# Antibody Fv edits against a Parcubacteria ribosomal subunit interface protein

Target, the ribosomal subunit interface protein from the Parcubacteria group: MKFIIRSSDVKISEDLKDYTEKRIAKLEKFLENVDPDLIEVLVEFARVVGGQKQGEIFEAHINLKIPGKFFRSEVKNENLFSLIDDAKEELEEEIRKFKTKKETLFRRGARSIKKLYGISPLARFRKNK

Starting Fv, with each chain numbered sequentially (H: marks heavy-chain residues, L: light-chain residues, and target residues have no prefix): VH: EVQLQQSGAELVKAGASVKLSCPASGLTSRNYVMHWVKQRPEQGLEWIGRITALSGISKFDPKFQGKATITADTSSNTAYLQLSSLTSEDTAVYYCARLPSKDRSYWGQGTTLTVSS VL: DIQMTQSSSSFSVSLGDRVTITCKATEDIGEYLAWYQQKPGSAPRLLISGVSNLQTGVPSRFSGSGSGKDYTLSITSLQTEDVATYYCQQILGGYRTFGGGTKLEIK

Predicted structure:
Amino acid sequence: MKFIIRSSDVKISEDLKDYTEKRIAKLEKFLENVDPDLIEVLVEFARVVGGQKQGEIFEAHINLKIPGKFFRSEVKNENLFSLIDDAKEELEEEIRKFKTKKETLFRRGARSIKKLYGISPLARFRKNK
Amino acid sequence: EVQLQQSGAELVKAGASVKLSCPASGLTSRNYVMHWVKQRPEQGLEWIGRITALSGISKFDPKFQGKATITADTSSNTAYLQLSSLTSEDTAVYYCARLPSKDRSYWGQGTTLTVSS
Amino acid sequence: DIQMTQSSSSFSVSLGDRVTITCKATEDIGEYLAWYQQKPGSAPRLLISGVSNLQTGVPSRFSGSGSGKDYTLSITSLQTEDVATYYCQQILGGYRTFGGGTKLEIK
Repeated sequence: MKFIIRSSDVKISEDLKDYTEKRIAKLEKFLENVDPDLIEVLVEFARVVGGQKQGEIFEAHINLKIPGKFFRSEVKNENLFSLIDDAKEELEEEIRKFKTKKETLFRRGARSIKKLYGISPLARFRKNK
Repeated sequence: EVQLQQSGAELVKAGASVKLSCPASGLTSRNYVMHWVKQRPEQGLEWIGRITALSGISKFDPKFQGKATITADTSSNTAYLQLSSLTSEDTAVYYCARLPSKDRSYWGQGTTLTVSS
Repeated sequence: DIQMTQSSSSFSVSLGDRVTITCKATEDIGEYLAWYQQKPGSAPRLLISGVSNLQTGVPSRFSGSGSGKDYTLSITSLQTEDVATYYCQQILGGYRTFGGGTKLEIK
């Protein structure tokens, strides 16, 4: 996995960077058929607009890109590390849904999946490049 | 720059096991993938498998399952290849490599393994 | 299992020749194809990624093409330093498979 971790208004400590990379890297086990050198992750931290009077609420936007698909999570929390836990769970669920949908379409007919998407099952990984 | 400084040549008896090391330097991230590649004398390249350092997840070519084990130590940035039940067919040069899909590859110098009877 | 076949194990070539090396996959691998060069006594080096993307420092006389299952590496005006063994590699299947290699020999 290649990580890009950035923010314009939140200080990203080495501990937060390390935690983010370790937690999100665990998603690889759900992407067994994807070469990990083809997985790209963009993490963006921000403060939620509304100011200091409401307490500090943070958000994270995470894009996980694989051949032919990307997954997005948008989460809010008072704690920057908890944002990453929440995002990991959302991404995991989106990956599971994608795998289930792909398996269902394949089982209904390999020739039909090509007709339905206009591509071969493997060629789907080329569309989002 | 990334450098892969593989361990030295090994002479090992048939039936034994060996563990080859690949210390990496110049890594910009702890999240790296290390590949292992076999090349028998005067033969082509065979992909053995890979490990992702942060996840500890490994994957192998089916013909190396049961033969090879790949591990990584993230504190020392070192990947390992262990080969079990050695035979003369395991006599080869073993490379560790960084094999990105779009970027420059980095290869170790290779470790020569000789299996004696 | 995605297998990679290079139909010729060797070519006898002359300096200045145009050389074409072929690689065939058992499945559609799209753009997930690389070419490696290996000289005797050295580790391989990546020449081309993504079918046609030359790596930094690779001479422009090298080119790659193909799609689906059929791929080619071309060398125009062969030079002495191009005498090597060339391997294709697929990366789509979540694992990697090398072709058997094609060795260039000066005749």

All structures and binding outcomes here are computational predictions, not measurements.

## CDR-L1, CDR-H1 and CDR-H2

Should the binder carry the edit L:aspartate 28 to alanine, its predicted affinity for the target holds steady. Neither side chain keeps a stable contact with the target from this CDR-L1 position, so the lost charge appears to matter little. The starting design remains the template.

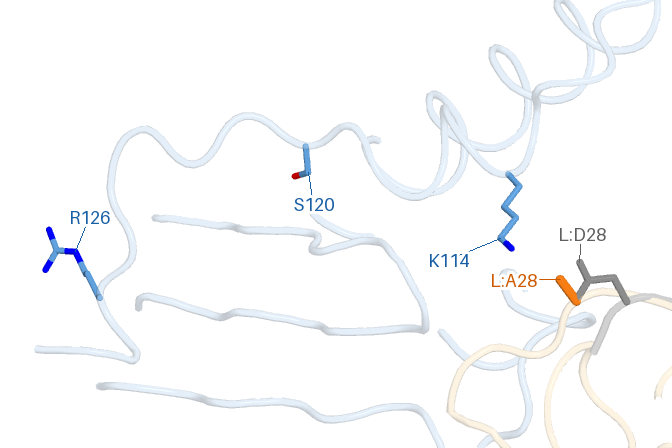
L:aspartate 28 to alanine with target Lys114, Ser120 and Arg126, showing the old side chain in gray, the new in orange and target residues in blue. Dashes in these pictures mark polar contacts in a single prediction; the text follows the consensus of the predictions, so the two can differ.

H:arginine 30 to serine with H:isoleucine 57 to aspartate: likely a far poorer binder than the template. H:Arg30 in CDR-H1 lies near the similarly charged Lys22, and H:Ile57 in CDR-H2 rests against Glu28 and Lys29 on the same target helix. The candidate has no reliable binding geometry. Replacing a nonpolar surface with an acid beside Glu28 is a plausible cause, but the two edits are not separated.

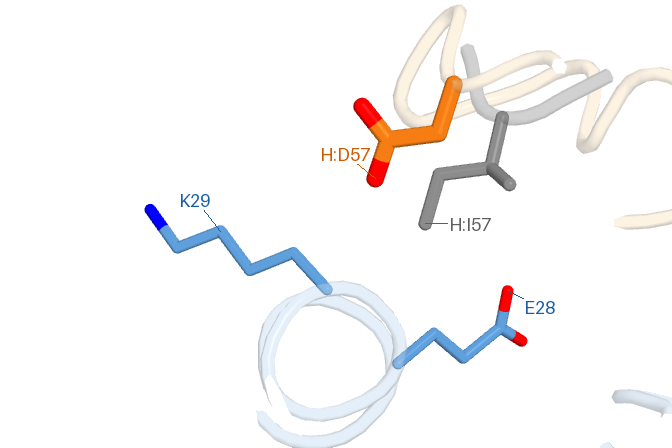
H:isoleucine 57 to aspartate with target Glu28 and Lys29.

In simulations of the complex, the candidate with H:serine 55 to lysine and L:aspartate 28 to glycine is predicted to bind far less favorably than the template. H:Ser55 in CDR-H2 hydrogen-bonds to Glu28, whereas L:Asp28 has no lasting partner, and the edited Fv cannot be placed with confidence. Lysine could in principle pair with Glu28, but may be too long for this site. An effect of the more flexible glycine cannot be excluded.

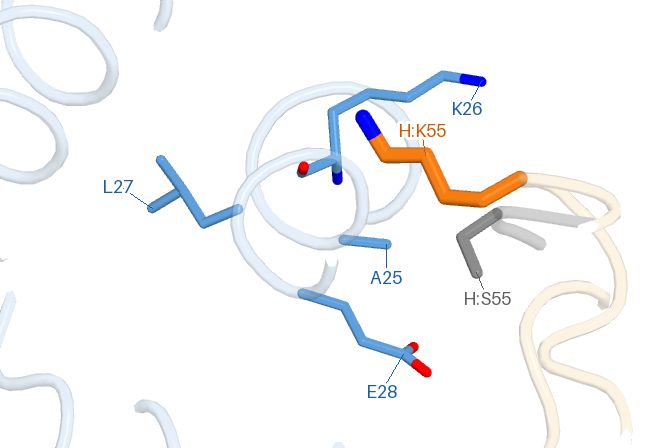
H:serine 55 to lysine, laid onto the template's pose, with target Ala25, Lys26, Leu27 and Glu28.

Note on H:isoleucine 57 to phenylalanine: predicted binding stays put. The ring keeps isoleucine's packing against Glu28 and Lys29 and also reaches Lys26. The hydrocarbon stems of these charged residues seem to accept either nonpolar partner, with no evident reward for the extra reach. The template is unchanged.

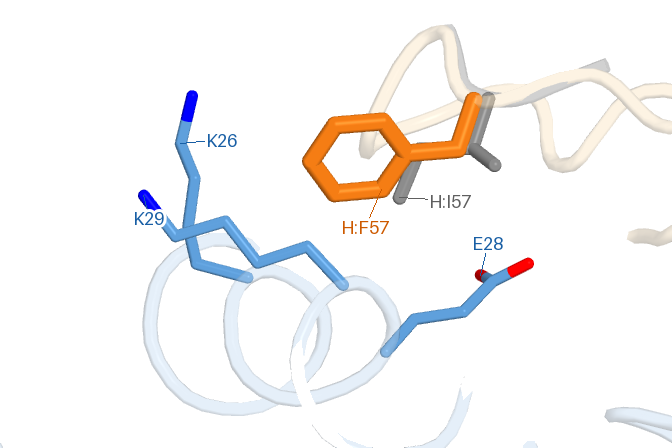
H:isoleucine 57 to phenylalanine with target Lys26, Glu28 and Lys29.

Should the binder carry H:valine 33 to arginine and L:glycine 94 to leucine, its predicted affinity falls sharply. H:Val33 in CDR-H1 sits against Pro36 and Asp37, and L:Gly94 in CDR-L3 grazes the loop of Asn33, Val34 and Asp35. No dependable pose emerges for the candidate. Both edits add bulk where small residues approach the target, so either could crowd the interface, despite the acidic partners available to arginine.

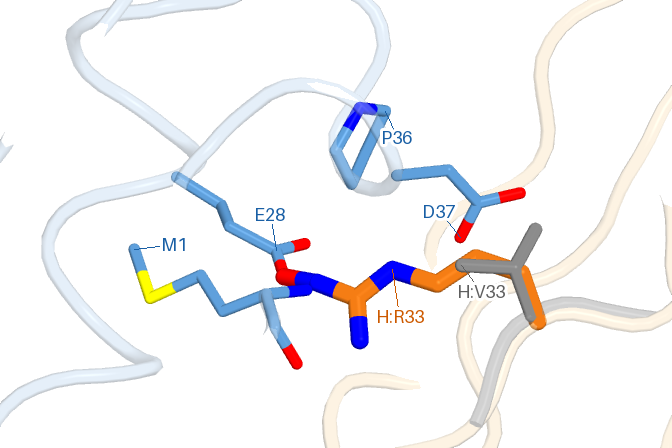
H:valine 33 to arginine with target Met1, Glu28, Pro36 and Asp37.

L:aspartate 28 to tyrosine in the binder: likely on par with the template. Even this large ring finds no persistent target contact. Together with the alanine result, this suggests that the position lies outside the working interface, and the edit is not retained.

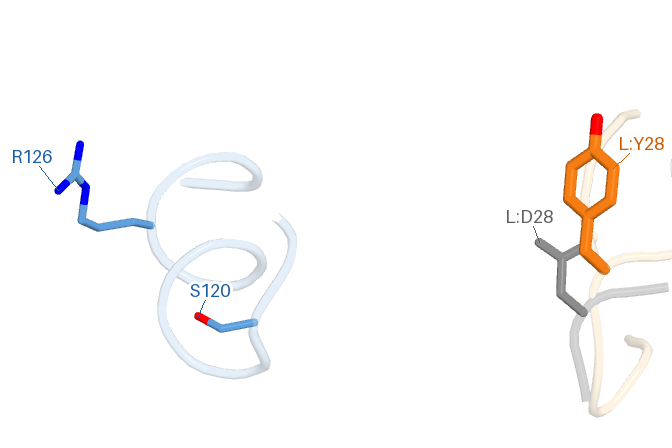
L:aspartate 28 to tyrosine with target Ser120 and Arg126.

## CDR-H3 beside Lys2, Asp37 and Leu38

In simulations, the candidate with H:proline 100 to aspartate and H:aspartate 103 to glutamate is predicted to bind more favorably than the template. Proline only brushes Asp37, whereas the new H:Asp100 forms a salt bridge with Lys2 on the target's N-terminal strand. Position 103 has no stable contact before or after. The new charge pair is the likeliest explanation, although neither edit is tested alone. Both are carried forward in the new template.

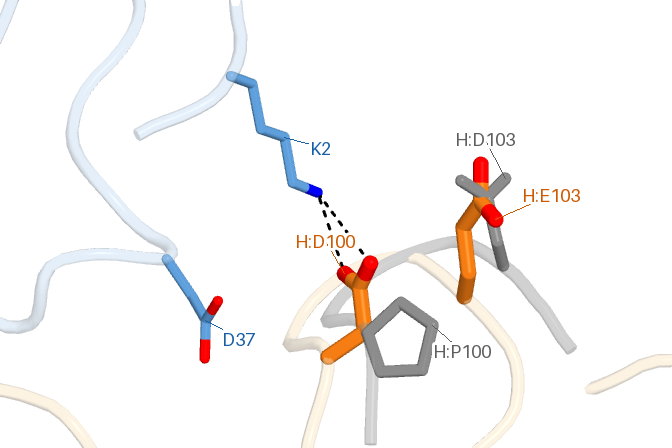
H:proline 100 to aspartate and H:aspartate 103 to glutamate with target Lys2 and Asp37.

Note on H:serine 101 to valine: modelled binding stays about the same. Serine makes only glancing contact with Asp37 and Leu38, while valine packs against Leu38, a natural hydrophobic partner. H:Asp100, however, now lies close to Asp37, and repulsion between the acids may offset the packing. The template keeps serine.

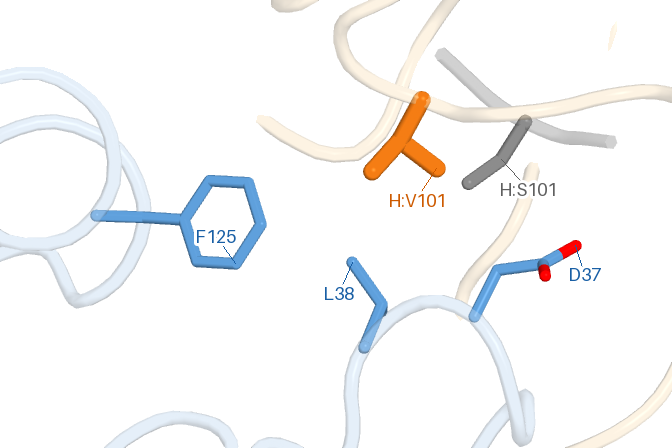
H:serine 101 to valine with target Asp37, Leu38 and Phe125.

## The helix-facing loops and CDR-L1

Should the binder carry H:asparagine 31 to tryptophan and H:serine 55 to tyrosine, its expected affinity drops steeply. H:Asn31 in CDR-H1 hydrogen-bonds to the Met1 backbone and rests on Phe3, whereas tryptophan lies against Ala25. H:Tyr55 keeps serine's contact with Ala25 and adds Lys26, but trades the Glu28 hydrogen bond for one to the Lys22 backbone.

The pose shifts, breaking the template's salt bridge from H:Arg30 to Asp18 and the packing of H:Leu54 on Glu21. New links form from H:Lys59 to Asn33, H:Ser101 to the Asp37 backbone and H:Glu103 to Lys2, but apparently do not compensate. One or both rings may be too large for the original fit.

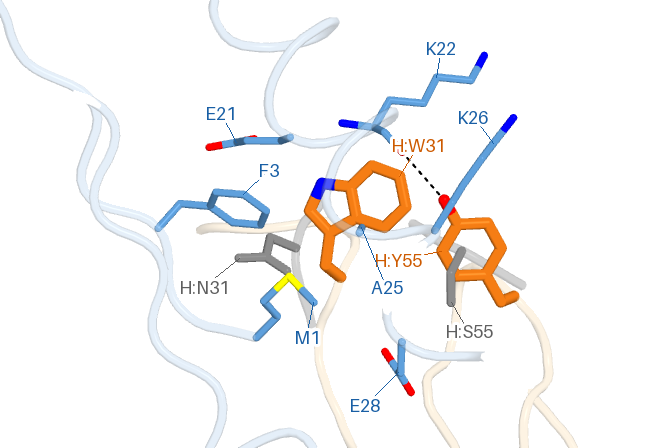
H:serine 55 to tyrosine and H:asparagine 31 to tryptophan with target Met1, Phe3, Lys22, Ala25, Lys26 and Glu28.

L:glycine 30 to phenylalanine in the binder: likely much poorer at binding than the template. This CDR-L1 glycine has no regular target contact, and the ring only skims Lys114. Yet the pose moves, and L:Ile91 loses its packing on Leu38 while H:Glu103 gains a salt bridge with Lys2. Glycine may be needed for the loop's shape or for clearance, even without a contact of its own.

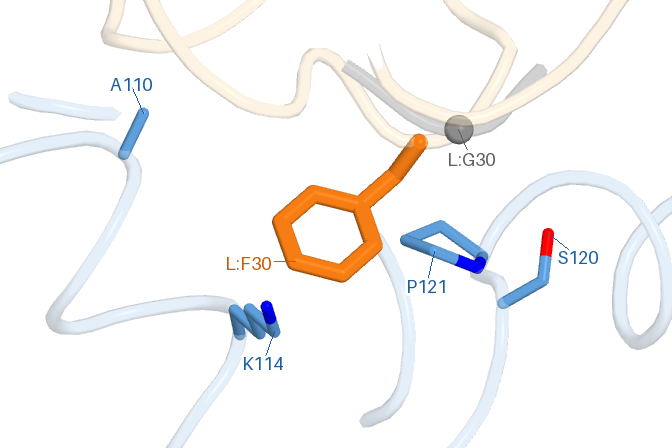
L:glycine 30 to phenylalanine, with the old binder laid onto the new pose, and target Ala110, Lys114, Ser120 and Pro121.

In simulations, the candidate with H:serine 55 to aspartate is computed to bind far less favorably than the template. Serine fits against Ala25 and hydrogen-bonds to Glu28, but with aspartate the complex has no well-defined arrangement. Repulsion from Glu28 may contribute. Since the lysine and tyrosine candidates also fare badly, albeit with second edits, the broader inference is that this site prefers a small, neutral residue.

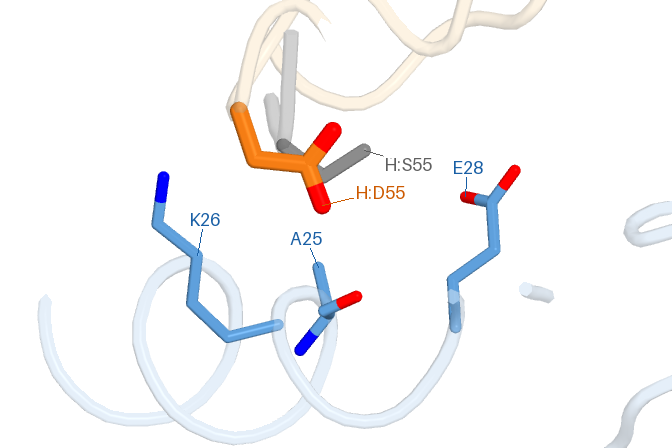
H:serine 55 to aspartate, laid onto the template's pose, with target Ala25, Lys26 and Glu28.

Note on H:threonine 52 to valine: predicted binding goes down. This CDR-H2 threonine both packs against Glu28 and hydrogen-bonds to it. Valine, nearly the same shape, keeps the packing and adds Pro36, but has no hydroxyl. The missing hydrogen bond probably accounts for the decline, and threonine stays.

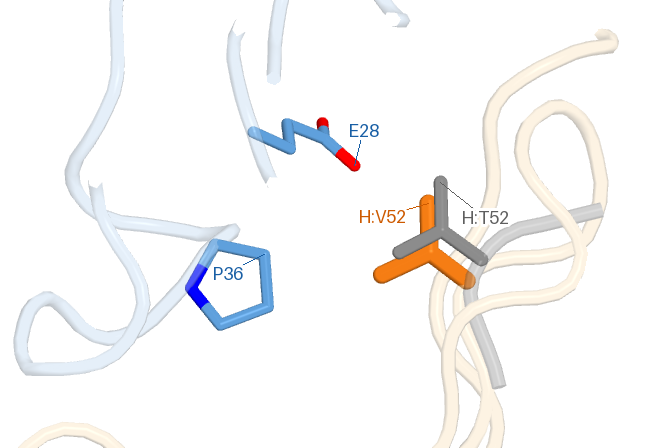
H:threonine 52 to valine with target Glu28 and Pro36.

## CDR-H3 and CDR-L3 around Asp35

Should the binder carry H:serine 105 to glutamine, its predicted affinity rises. Neither residue at this CDR-H3 position holds a target contact, so direct interactions do not explain the gain. Elsewhere, H:Arg50 forms a salt bridge with Asp35 and the H:Ser101 backbone hydrogen-bonds to Asp37, while L:Arg96 loses its bridge to Asp37 and H:Asp100 lies near that acid. Glutamine may act indirectly by adjusting the loop. This candidate becomes the template.

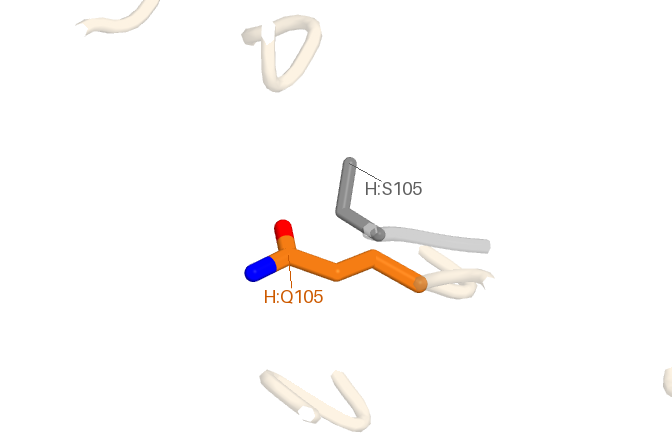
H:serine 105 to glutamine, with no target residue close enough to be drawn.

L:isoleucine 91 to histidine with L:glycine 93 to leucine: likely a poorer binder than the template. In CDR-L3, isoleucine packs against Leu38, whereas the more polar histidine makes only marginal contact with Asp35 and Leu38. Position 93 moves from a light touch on Asn33 to packing against Ile113, and the bridge from H:Arg50 to Asp35 disappears. The lost contacts may outweigh the new one, though neither edit can be singled out. The template stands.

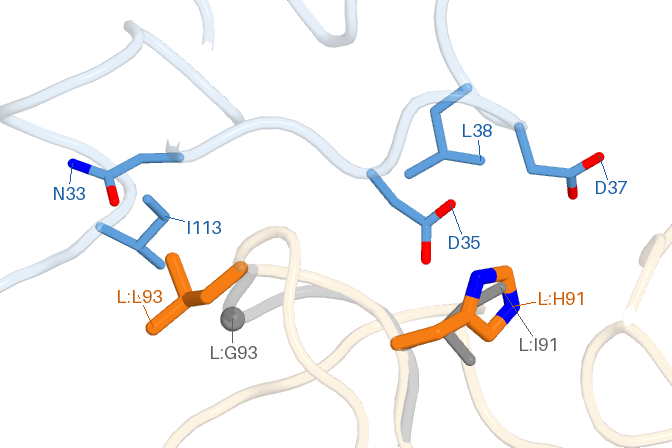
L:isoleucine 91 to histidine and L:glycine 93 to leucine, with the old binder laid onto the new pose, and target Asn33, Asp35, Asp37, Leu38 and Ile113.

## The interface as a whole

The best design combines H:proline 100 to aspartate, H:aspartate 103 to glutamate and H:serine 105 to glutamine, all in CDR-H3. It has a confidently modelled interface and is predicted to bind far better than the starting Fv.

Its sequence: VH: EVQLQQSGAELVKAGASVKLSCPASGLTSRNYVMHWVKQRPEQGLEWIGRITALSGISKFDPKFQGKATITADTSSNTAYLQLSSLTSEDTAVYYCARLDSKERQYWGQGTTLTVSS VL: DIQMTQSSSSFSVSLGDRVTITCKATEDIGEYLAWYQQKPGSAPRLLISGVSNLQTGVPSRFSGSGSGKDYTLSITSLQTEDVATYYCQQILGGYRTFGGGTKLEIK

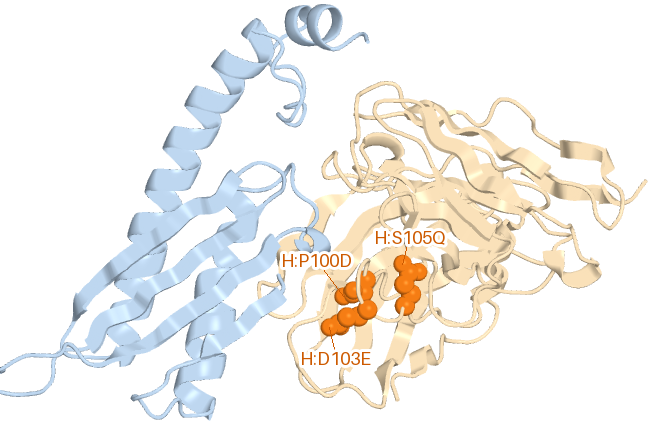
The whole final complex, with the target pale blue, the binder pale orange and side chains that differ from the start as orange spheres.

Along the target helix, the predictions favor a hydroxyl at H:52 for Glu28, a small neutral residue at H:55 against Ala25, and isoleucine or phenylalanine at H:57. H:Leu54 adds nonpolar packing, and H:Asn31 holds the N-terminus.

Around these contacts, the favored design matches charges: H:Asp100 with Lys2, H:Arg30 with Asp18, H:Lys102 with Glu40, and both H:Arg50 and L:Arg96 with Asp35. H:Ser101 hydrogen-bonds to Asp37, while H:Val33, L:Tyr32, L:Ile91 and L:Leu92 cover the nonpolar Pro36, Leu38 and Pro67. Many of these residues are never edited, so their roles rest on the modelled structure. L:28 tolerates varied side chains, and glutamine is favored at H:105 despite making no direct contact.

The predictions argue against acids near Glu28, removal of the H:52 hydroxyl and a bulky ring at L:30. Less certainly, because the edits come in pairs, they also disfavor enlarging H:31, H:33, H:55, L:93 or L:94, or making L:91 polar.